# Editing a nanobody against a ribonuclease P protein

The nanobody covered a surface of helices, loops and a strand, rich in basic and aromatic side chains, on the ribonuclease P protein component from Nitrospirota. All structures and binding effects described here were computed, and none was measured.

Target sequence: MKYGSWVSKLKYKIRAGWEYRYIYRNGRRKANRYFVLYYLKTNLGYSRFGISVNRKLGGAVKRNRIKRLIREIIRLRDDAKQMGLDMVIIAREGMIGVNYKEANDAFGNLIAHLEA

Starting nanobody: EVQLVESGGGLVQPGGSLRLSCAASGFTSSVDAMAWYRQAPGKGRELVAGITNYRVTRYADSVKGRFTISRDNAKNTLYLQMNSLRPEDTAVYYCAADADDDDDDDEFYEYWGQGTLVTVSS

Computed backbone of the complex, before any changes:
Amino acid sequence: MKYGSWVSKLKYKIRAGWEYRYIYRNGRRKANRYFVLYYLKTNLGYSRFGISVNRKLGGAVKRNRIKRLIREIIRLRDDAKQMGLDMVIIAREGMIGVNYKEANDAFGNLIAHLEA
Amino acid sequence: EVQLVESGGGLVQPGGSLRLSCAASGFTSSVDAMAWYRQAPGKGRELVAGITNYRVTRYADSVKGRFTISRDNAKNTLYLQMNSLRPEDTAVYYCAADADDDDDDDEFYEYWGQGTLVTVSS
């Protein structure tokens, strides 16, 4: 069973500001026009996820839609969950008005070539 | 009212040890993550070590192998065991805690203590 809200569960969520800052400082970075991804290996045997949507991308409704799209992508991607990474996913302007398929394809392309 | 109270700072010789404590009170829910920061004179505040409710730990490279972060969730108390202390570890050490009362992934409620001074000097 997929844990449909597991991204919001404390175990799988990167929640603290210091955690985000640590990953920005110490992790690796990869980007496309939809996302900036910061990532860092963990010893947890599973991945954790953080989501950031800058206020520049729009009002609360638009930002919340972008967050919901990213949460749904993560929920359905077992490949990402099994990579054993802390991943901070920063939305870029390419996410404005994007549909799920386009966003999911862009995320898949982003994570396909992460350094092993 | 949320409070973070640090203790355990002081003067210590190089190679010595100190254990810092931070007592957290006034939170309405469990504290999700706690961290130690430090600020040396003339420098910015930097992360030293962090720990989550699920015991995920992170350390600054400069302290790995020498410092150990731990927490007692039942007491809401954070610890930093500092071994093999060096003069460059001299700083005010601050306890920080995150408590998230809503479901917003990128909004943080960070709380800070007043700090405790650690001086490493002959």

Residues are numbered sequentially along each chain, not by an antibody scheme. Edits were always to the nanobody, and residues belong to it unless marked as the target's. Each mutant was built on and compared with the template, meaning the best design so far.

## 1. D100Q

Glutamine replaced D100 in CDR3. The starting design could not be placed reliably on the target, so the aspartate had no known partners. Predicted binding was improved, and the mutant became the template. Q100 lay against target R15 and formed a backbone hydrogen bond with it, which may have helped to settle the loop.

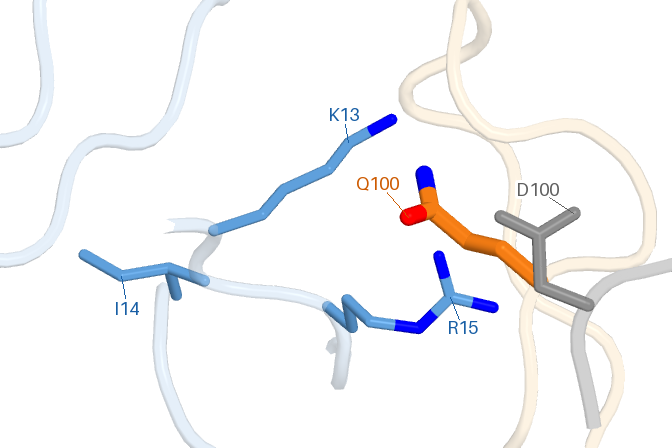
D100Q near target K13, I14 and R15, with the old side chain gray, the new one orange and target residues blue. Each close-up shows one of several predicted models, with close polar atoms joined by dashes; the description keeps to bonds found in a majority of the models.

## 2. D104P, D105S

In CDR3, D104 had held target R71 through packing, a salt bridge and a backbone hydrogen bond, while D105 only grazed target K13, K67 and R71. Computed binding went down sharply, and both edits were dropped. No dependable complex emerged. Proline may have distorted the backbone at 104, although its effect was not separated from the serine's.

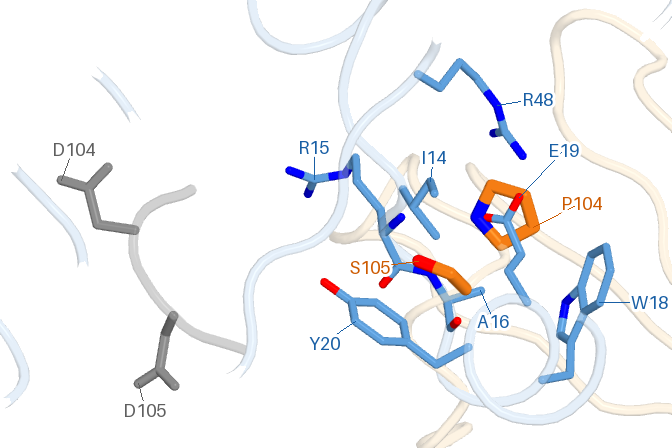
D104P and D105S laid onto the template's pose, with target R15, W18, Y20 and R48.

## 3. V56E, Y59V, Q100Y

In CDR2, V56 had rested on target L44 and R48, and Y59 had brushed target Y22. Q100 had engaged target R15. The mutant was a much poorer predicted binder and was set aside. Its placement was uncertain, so no contacts showed which edit did the harm.

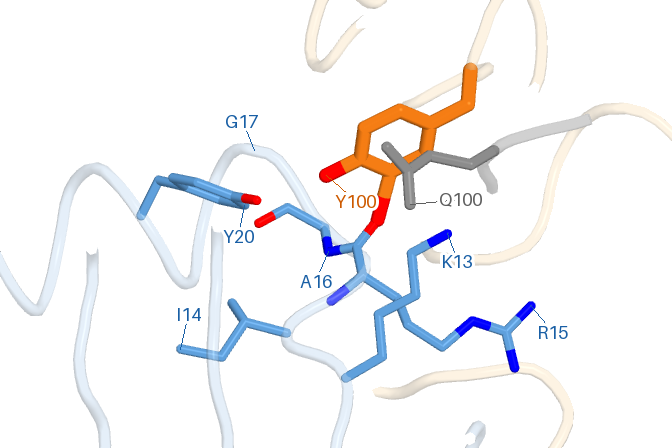
Q100Y beside target K13 through G17 and Y20.

## 4. Y59V, D98H

Y59, at the edge of target Y22, changed along with CDR3's D98, which had touched target A16 and hydrogen-bonded to the backbone of target G17. The modelled interaction got weaker, and the template stood. No clear binding position remained. Histidine may have been a poor substitute for a carboxylate accepting a backbone hydrogen bond, but Y59V could also have contributed.

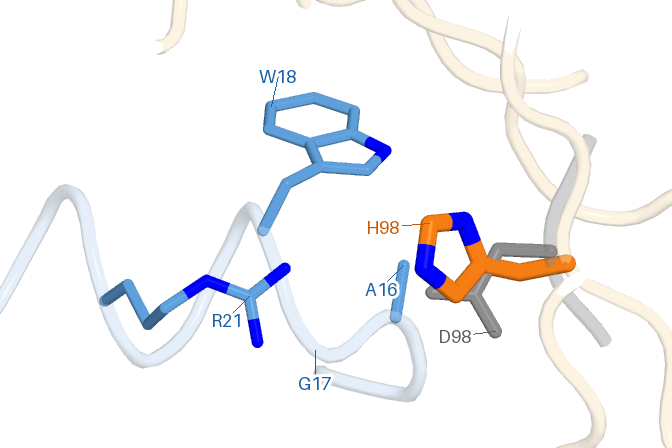
D98H near target A16, G17, W18 and R21.

## 5. D106P

Proline replaced D106, a CDR3 residue in marginal contact with target I51, S52, V53 and K67. Predicted binding was reduced, so the mutant was not kept. It lacked a reliable pose, perhaps because the loop, with its sequence at this stage, accommodated a rigid residue poorly.

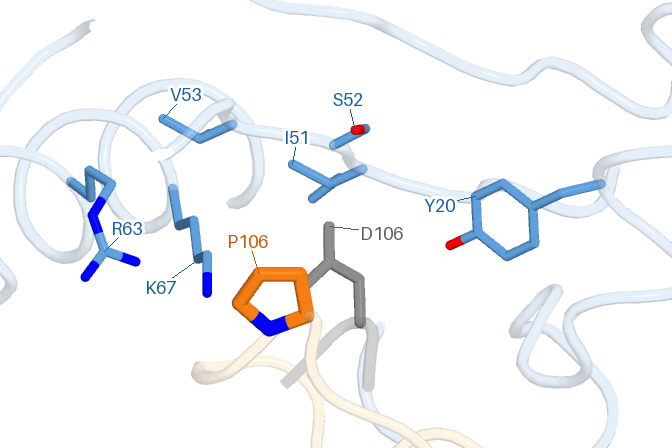
D106P with target Y20, I51, S52, V53 and K67.

## 6. M34L, D98E, D105S

M34 in CDR1 had skimmed target W18, D98 had met target A16 and G17, and D105 had made only glancing contacts. This mutant was a better predicted binder, and all three edits were carried forward.

E98 packed against target G17 and W18, hydrogen-bonded to their backbones and formed a salt bridge with target R21, which E110 released. L34 stayed peripheral, and S105 had no lasting partner. D103 gained a salt bridge to target K13, while D32 lost its packing on target R15. Glutamate's longer reach was a plausible cause of the gain, though it was not tested alone.

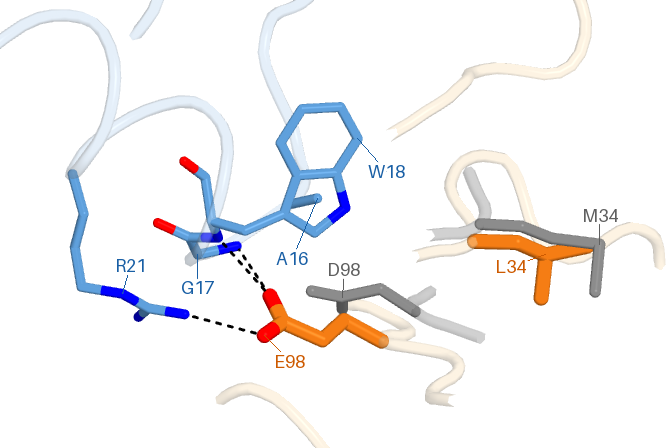
D98E and M34L with target A16, G17, W18 and R21.

## 7. E98Y

Tyrosine replaced the glutamate that linked target G17, W18 and R21. The result was expected to be a far weaker binder, and E98 stayed. The complex was no longer well defined. A bulky, neutral ring probably could not serve both the backbone and the arginine as the carboxylate had.

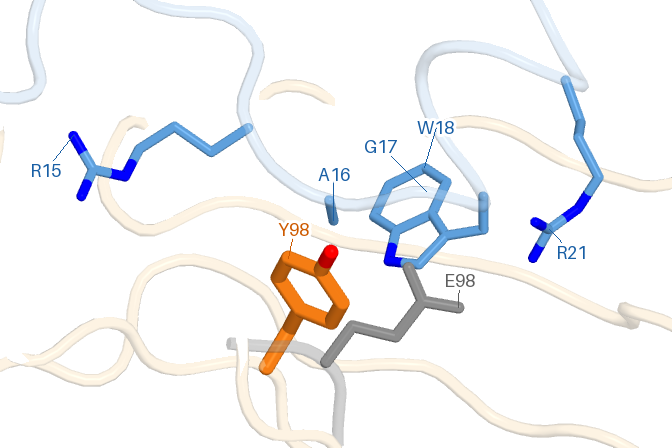
E98Y among target R15, G17, W18 and R21.

## 8. D32T, Y54T

D32 in CDR1 had formed a salt bridge with target R15, and Y54 in CDR2 had leaned on target L10 and K11. Computed binding went up, and both threonines entered the template.

T32 packed against target R15 and hydrogen-bonded to its backbone, while T54 touched target L10 and R15. T52 and N53 also reached that arginine, and A33 met target A16. R58 left the like charge of target R48, giving up a salt bridge to target D86. Together, the compact side chains may have let both loops sit closer.

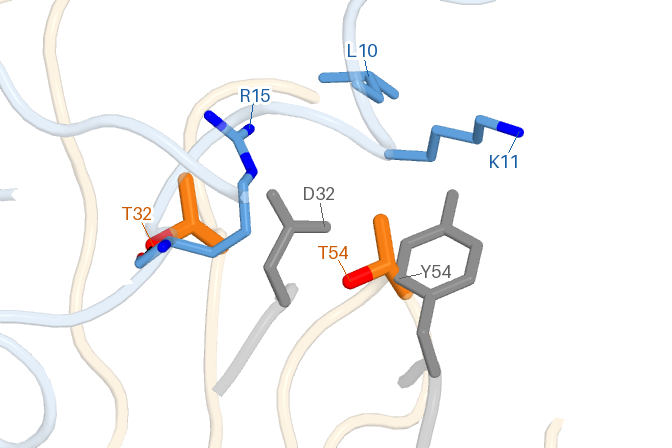
Y54T and D32T beside target L10, K11 and R15.

## 9. T52V, D106M

T52 in CDR2 had contacted target R15, W18 and E19. D106 had lain against target Y20 and S52, hydrogen-bonding to the serine. The modelled interaction got much weaker, and neither edit survived.

V52 no longer reached target R15, and M106 kept only target Y20. N53 lost its hydrogen bond, and R58 returned toward target R48. These losses suggested a looser fit around CDR2, to which either edit could have contributed.

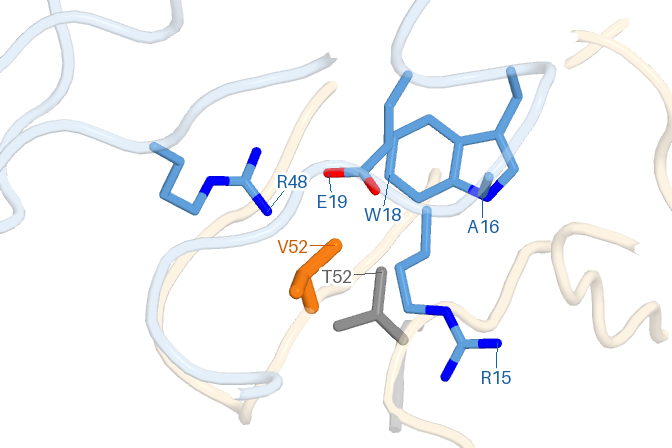
T52V with target R15, W18, E19 and R48.

## 10. T54K, D104W, F108V

T54 had touched target L10 and R15, and D104 had met target K13, I51 and R71. F108 in CDR3 had covered target R15, A16, G17 and Y20. Predicted binding was greatly reduced, leaving the template in place. No trustworthy arrangement was found. A lysine near target R15 or the loss of the phenylalanine ring might have been responsible, but no edit could be judged individually.

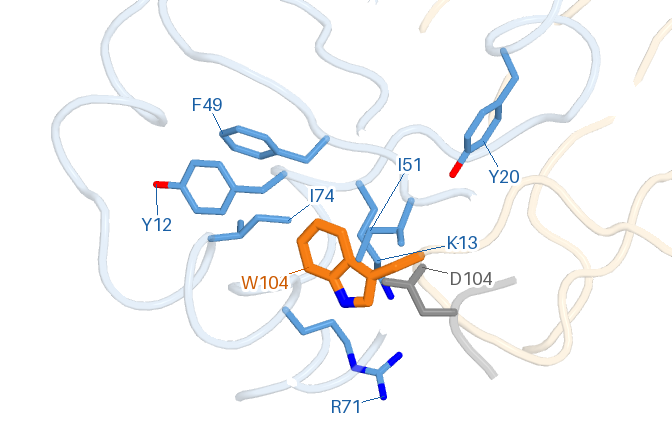
D104W near target Y12, K13, F49, I51 and R71.

## 11. T32E

Glutamate replaced the threonine bonded to the backbone of target R15. Computed binding went down steeply, so T32 was retained.

E32 formed a salt bridge with that arginine, but the backbone bond disappeared and the nanobody shifted. T52 and N53 lost target R15, A33 lost target A16, and R58 approached target R48. The new charge pair apparently could not repay the loss of the close fit around threonine.

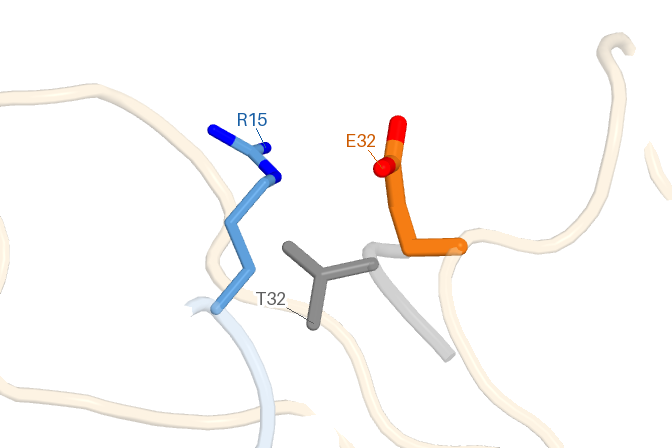
T32E next to target R15.

## 12. G50M

Methionine replaced G50, a CDR2 residue that scarcely reached target W18. This made a far poorer predicted binder, which was discarded. It could not be positioned with confidence, possibly because the long side chain took up space needed by the target's tryptophan.

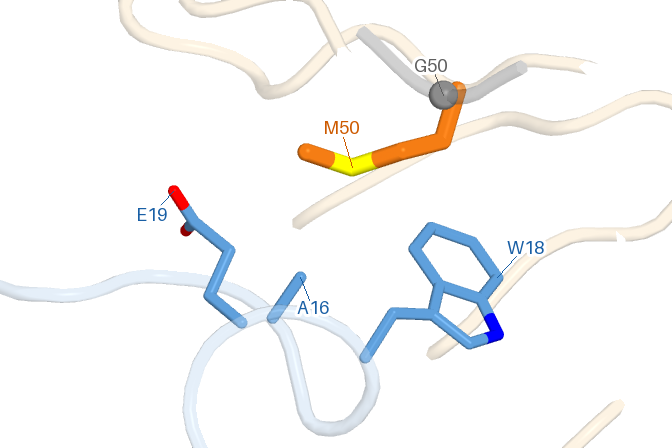
G50M beside target A16, W18 and E19.

## 13. G50I

The same glycine beside target W18 became isoleucine. The modelled interaction got far weaker, and glycine remained. There was again no convincing pose. Branching near the backbone probably caused similar crowding.

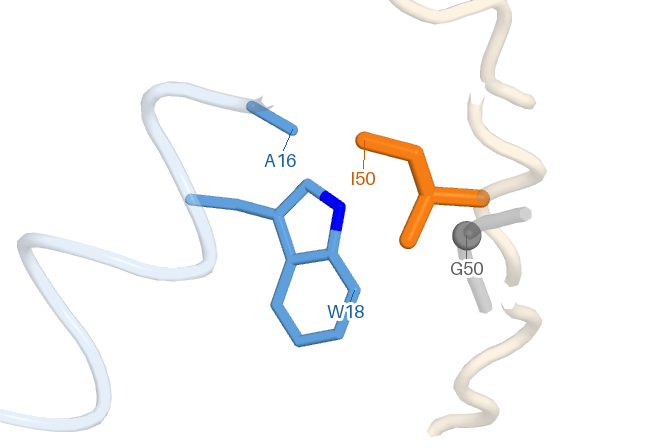
G50I beside target A16 and W18.

## 14. D101L, D106P

In CDR3, D101 had no consistent target contact, while D106 sat on target Y20 and S52. The mutant was expected to be a stronger binder and became the template.

L101 also made no steady contact, and P106 kept the packing without the hydrogen bond to target S52. E98 gained a salt bridge to target R21, and Q100 bonded to the backbone of target I14. D106P alone had reduced predicted binding in mutant 5, so the intervening edits or L101 may have made a stiffer loop acceptable.

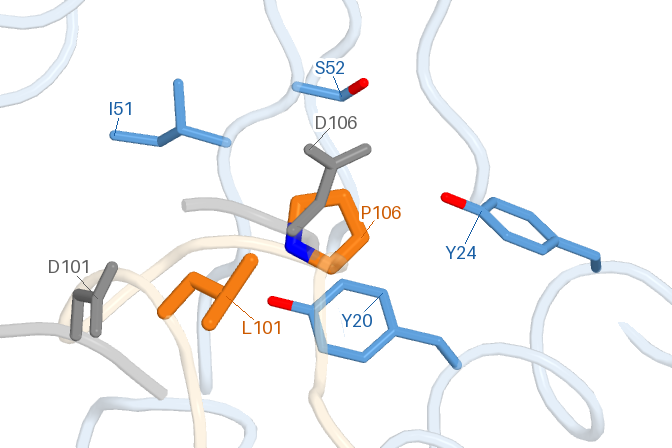
D106P and D101L with target Y20, Y24, I51 and S52.

## 15. G50A, D103E

G50 had lain at the fringe of target W18. D103 in CDR3 had packed and paired with target K13 and made a backbone hydrogen bond to target R15. Predicted binding was strongly reduced, and both edits were left behind.

A50 pressed on target W18, but A33 and L47 lost their contacts with it. E103 kept only the salt bridge. Even a methyl group may have disturbed the tryptophan's seat, though the longer acid could equally have been at fault.

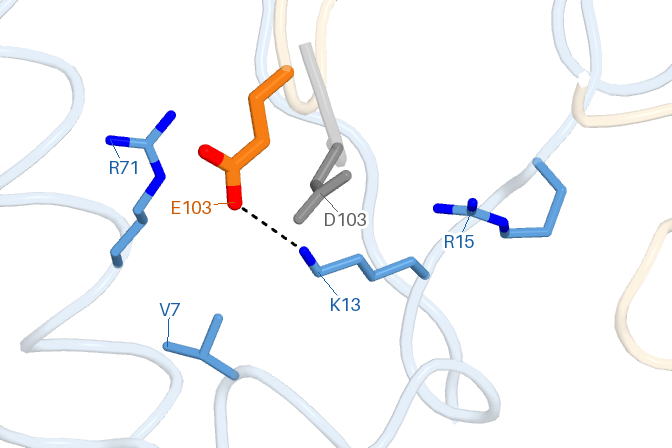
D103E among target V7, K13, R15 and R71.

## 16. N53W, F108A

N53 in CDR2 had hydrogen-bonded to target R15, and F108 had spanned target R15 to G17 and Y20. The mutant was expected to be a much weaker binder and went no further. Its binding mode was unresolved. Removing the ring could have left a gap, and the tryptophan could have crowded a polar contact.

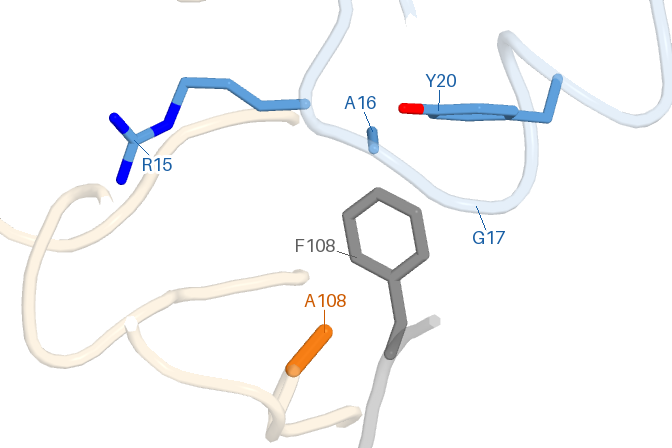
F108A facing target R15, A16, G17 and Y20.

## 17. D104W

Tryptophan replaced D104, which had a salt bridge to target R71, packing on target I51 and backbone hydrogen bonds to target Y20 and I51. The modelled interaction got stronger, and W104 joined the template.

The backbone bonds persisted, and W104 packed among target Y12, K13, F49, I51 and R71. Burying this surface apparently outweighed the salt bridges to target R71 lost by both D104 and D102. The decline in mutant 10 therefore probably came from its other edits or its different template.

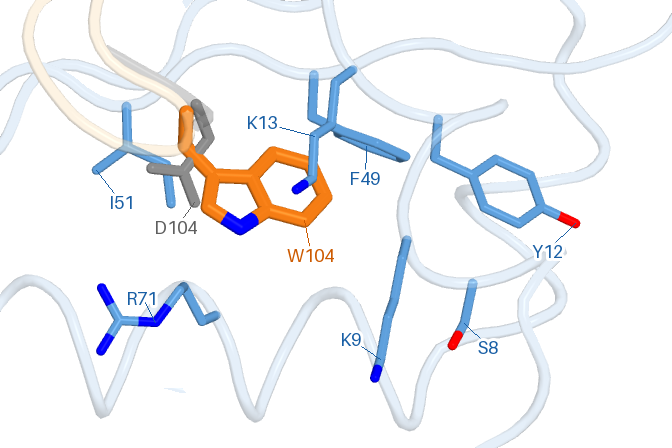
D104W with target Y12, K13, F49, I51 and R71.

## 18. D103E

D103, paired with target K13, was lengthened to glutamate. Computed binding went down markedly, and aspartate was kept. No reliable structure was available to explain this. Since the charge was unchanged, side-chain length or loop geometry probably mattered.

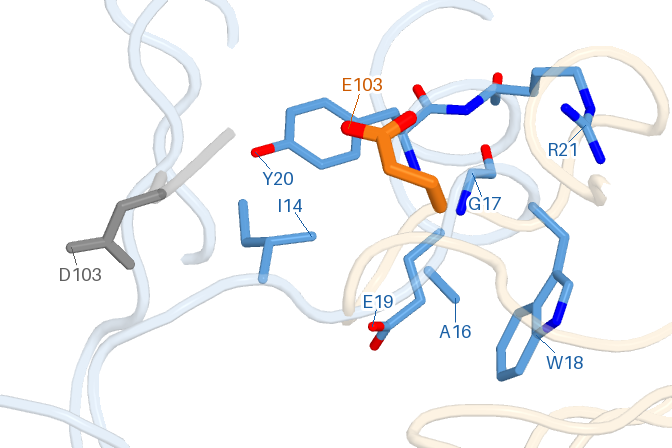
D103E laid onto the template's pose, with target I14 and A16 through R21.

## 19. T32W, V56T, W104D

T32 had held target R15, V56 had lightly touched target W18, E19, L44 and R48, and W104 had nestled by target Y12, F49 and I51. The mutant was a much poorer predicted binder, and the template was retained. No credible complex was obtained. Reversing D104W likely cost packing, and bulk at 32 may have added to the damage.

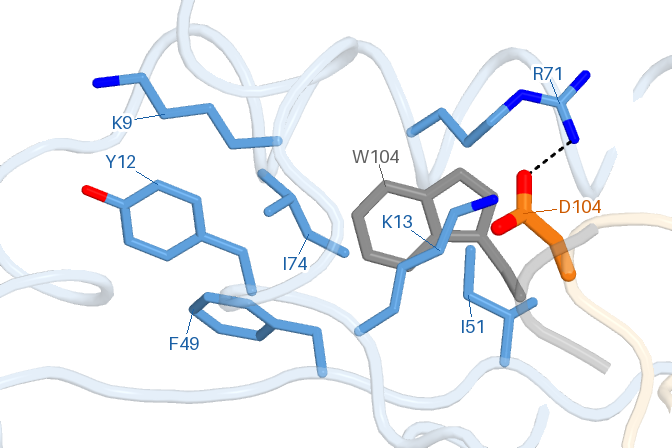
W104D near target Y12, K13, F49, I51 and R71.

## The final design

Mutant 17 was the best overall and a far better predicted binder than the start, with a confidently modelled interface. It carried D32T, M34L, Y54T, D98E, D100Q, D101L, D104W, D105S and D106P.

Final sequence: EVQLVESGGGLVQPGGSLRLSCAASGFTSSVTALAWYRQAPGKGRELVAGITNTRVTRYADSVKGRFTISRDNAKNTLYLQMNSLRPEDTAVYYCAAEAQLDDWSPEFYEYWGQGTLVTVSS

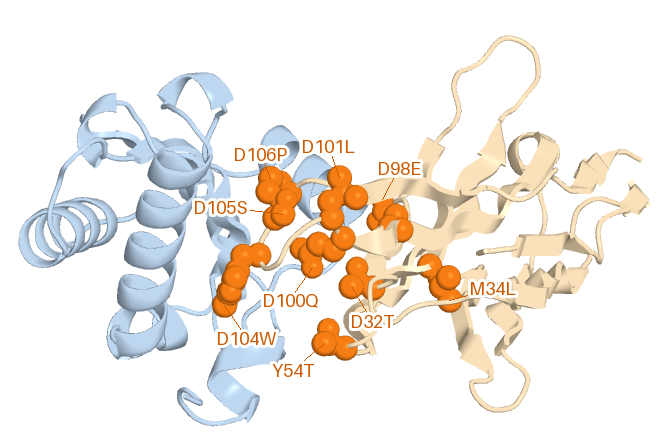
The final complex, with the target pale blue, the nanobody pale orange and side chains that differ from the start as orange spheres.

## What the target wants

Around target R15, the predictions favored neutral polar side chains: T32, T52, N53 and Q100, with T54 nearby on target L10. Target W18 rested against A33, L47, T52 and R58, and glycine at 50 seemed to leave it room.

In CDR3, they favored large aromatics. W104 lay against target Y12, F49 and I51 while its backbone bonded to the target's strand, and F108 covered target R15 to G17 and Y20. The case for F108 was less direct, since it was never changed alone. Acids suited particular sites: glutamate at 98 for target G17, W18 and R21, and the shorter aspartate at 103 for target K13. D102 and E110 added salt bridges to target K67 and R21, respectively.

The predictions argued against bulk at 50, a ring at 98, and glutamate at 32 or 103. Although this surface was basic, they favored a salt bridge only where it fitted alongside close packing and backbone hydrogen bonds.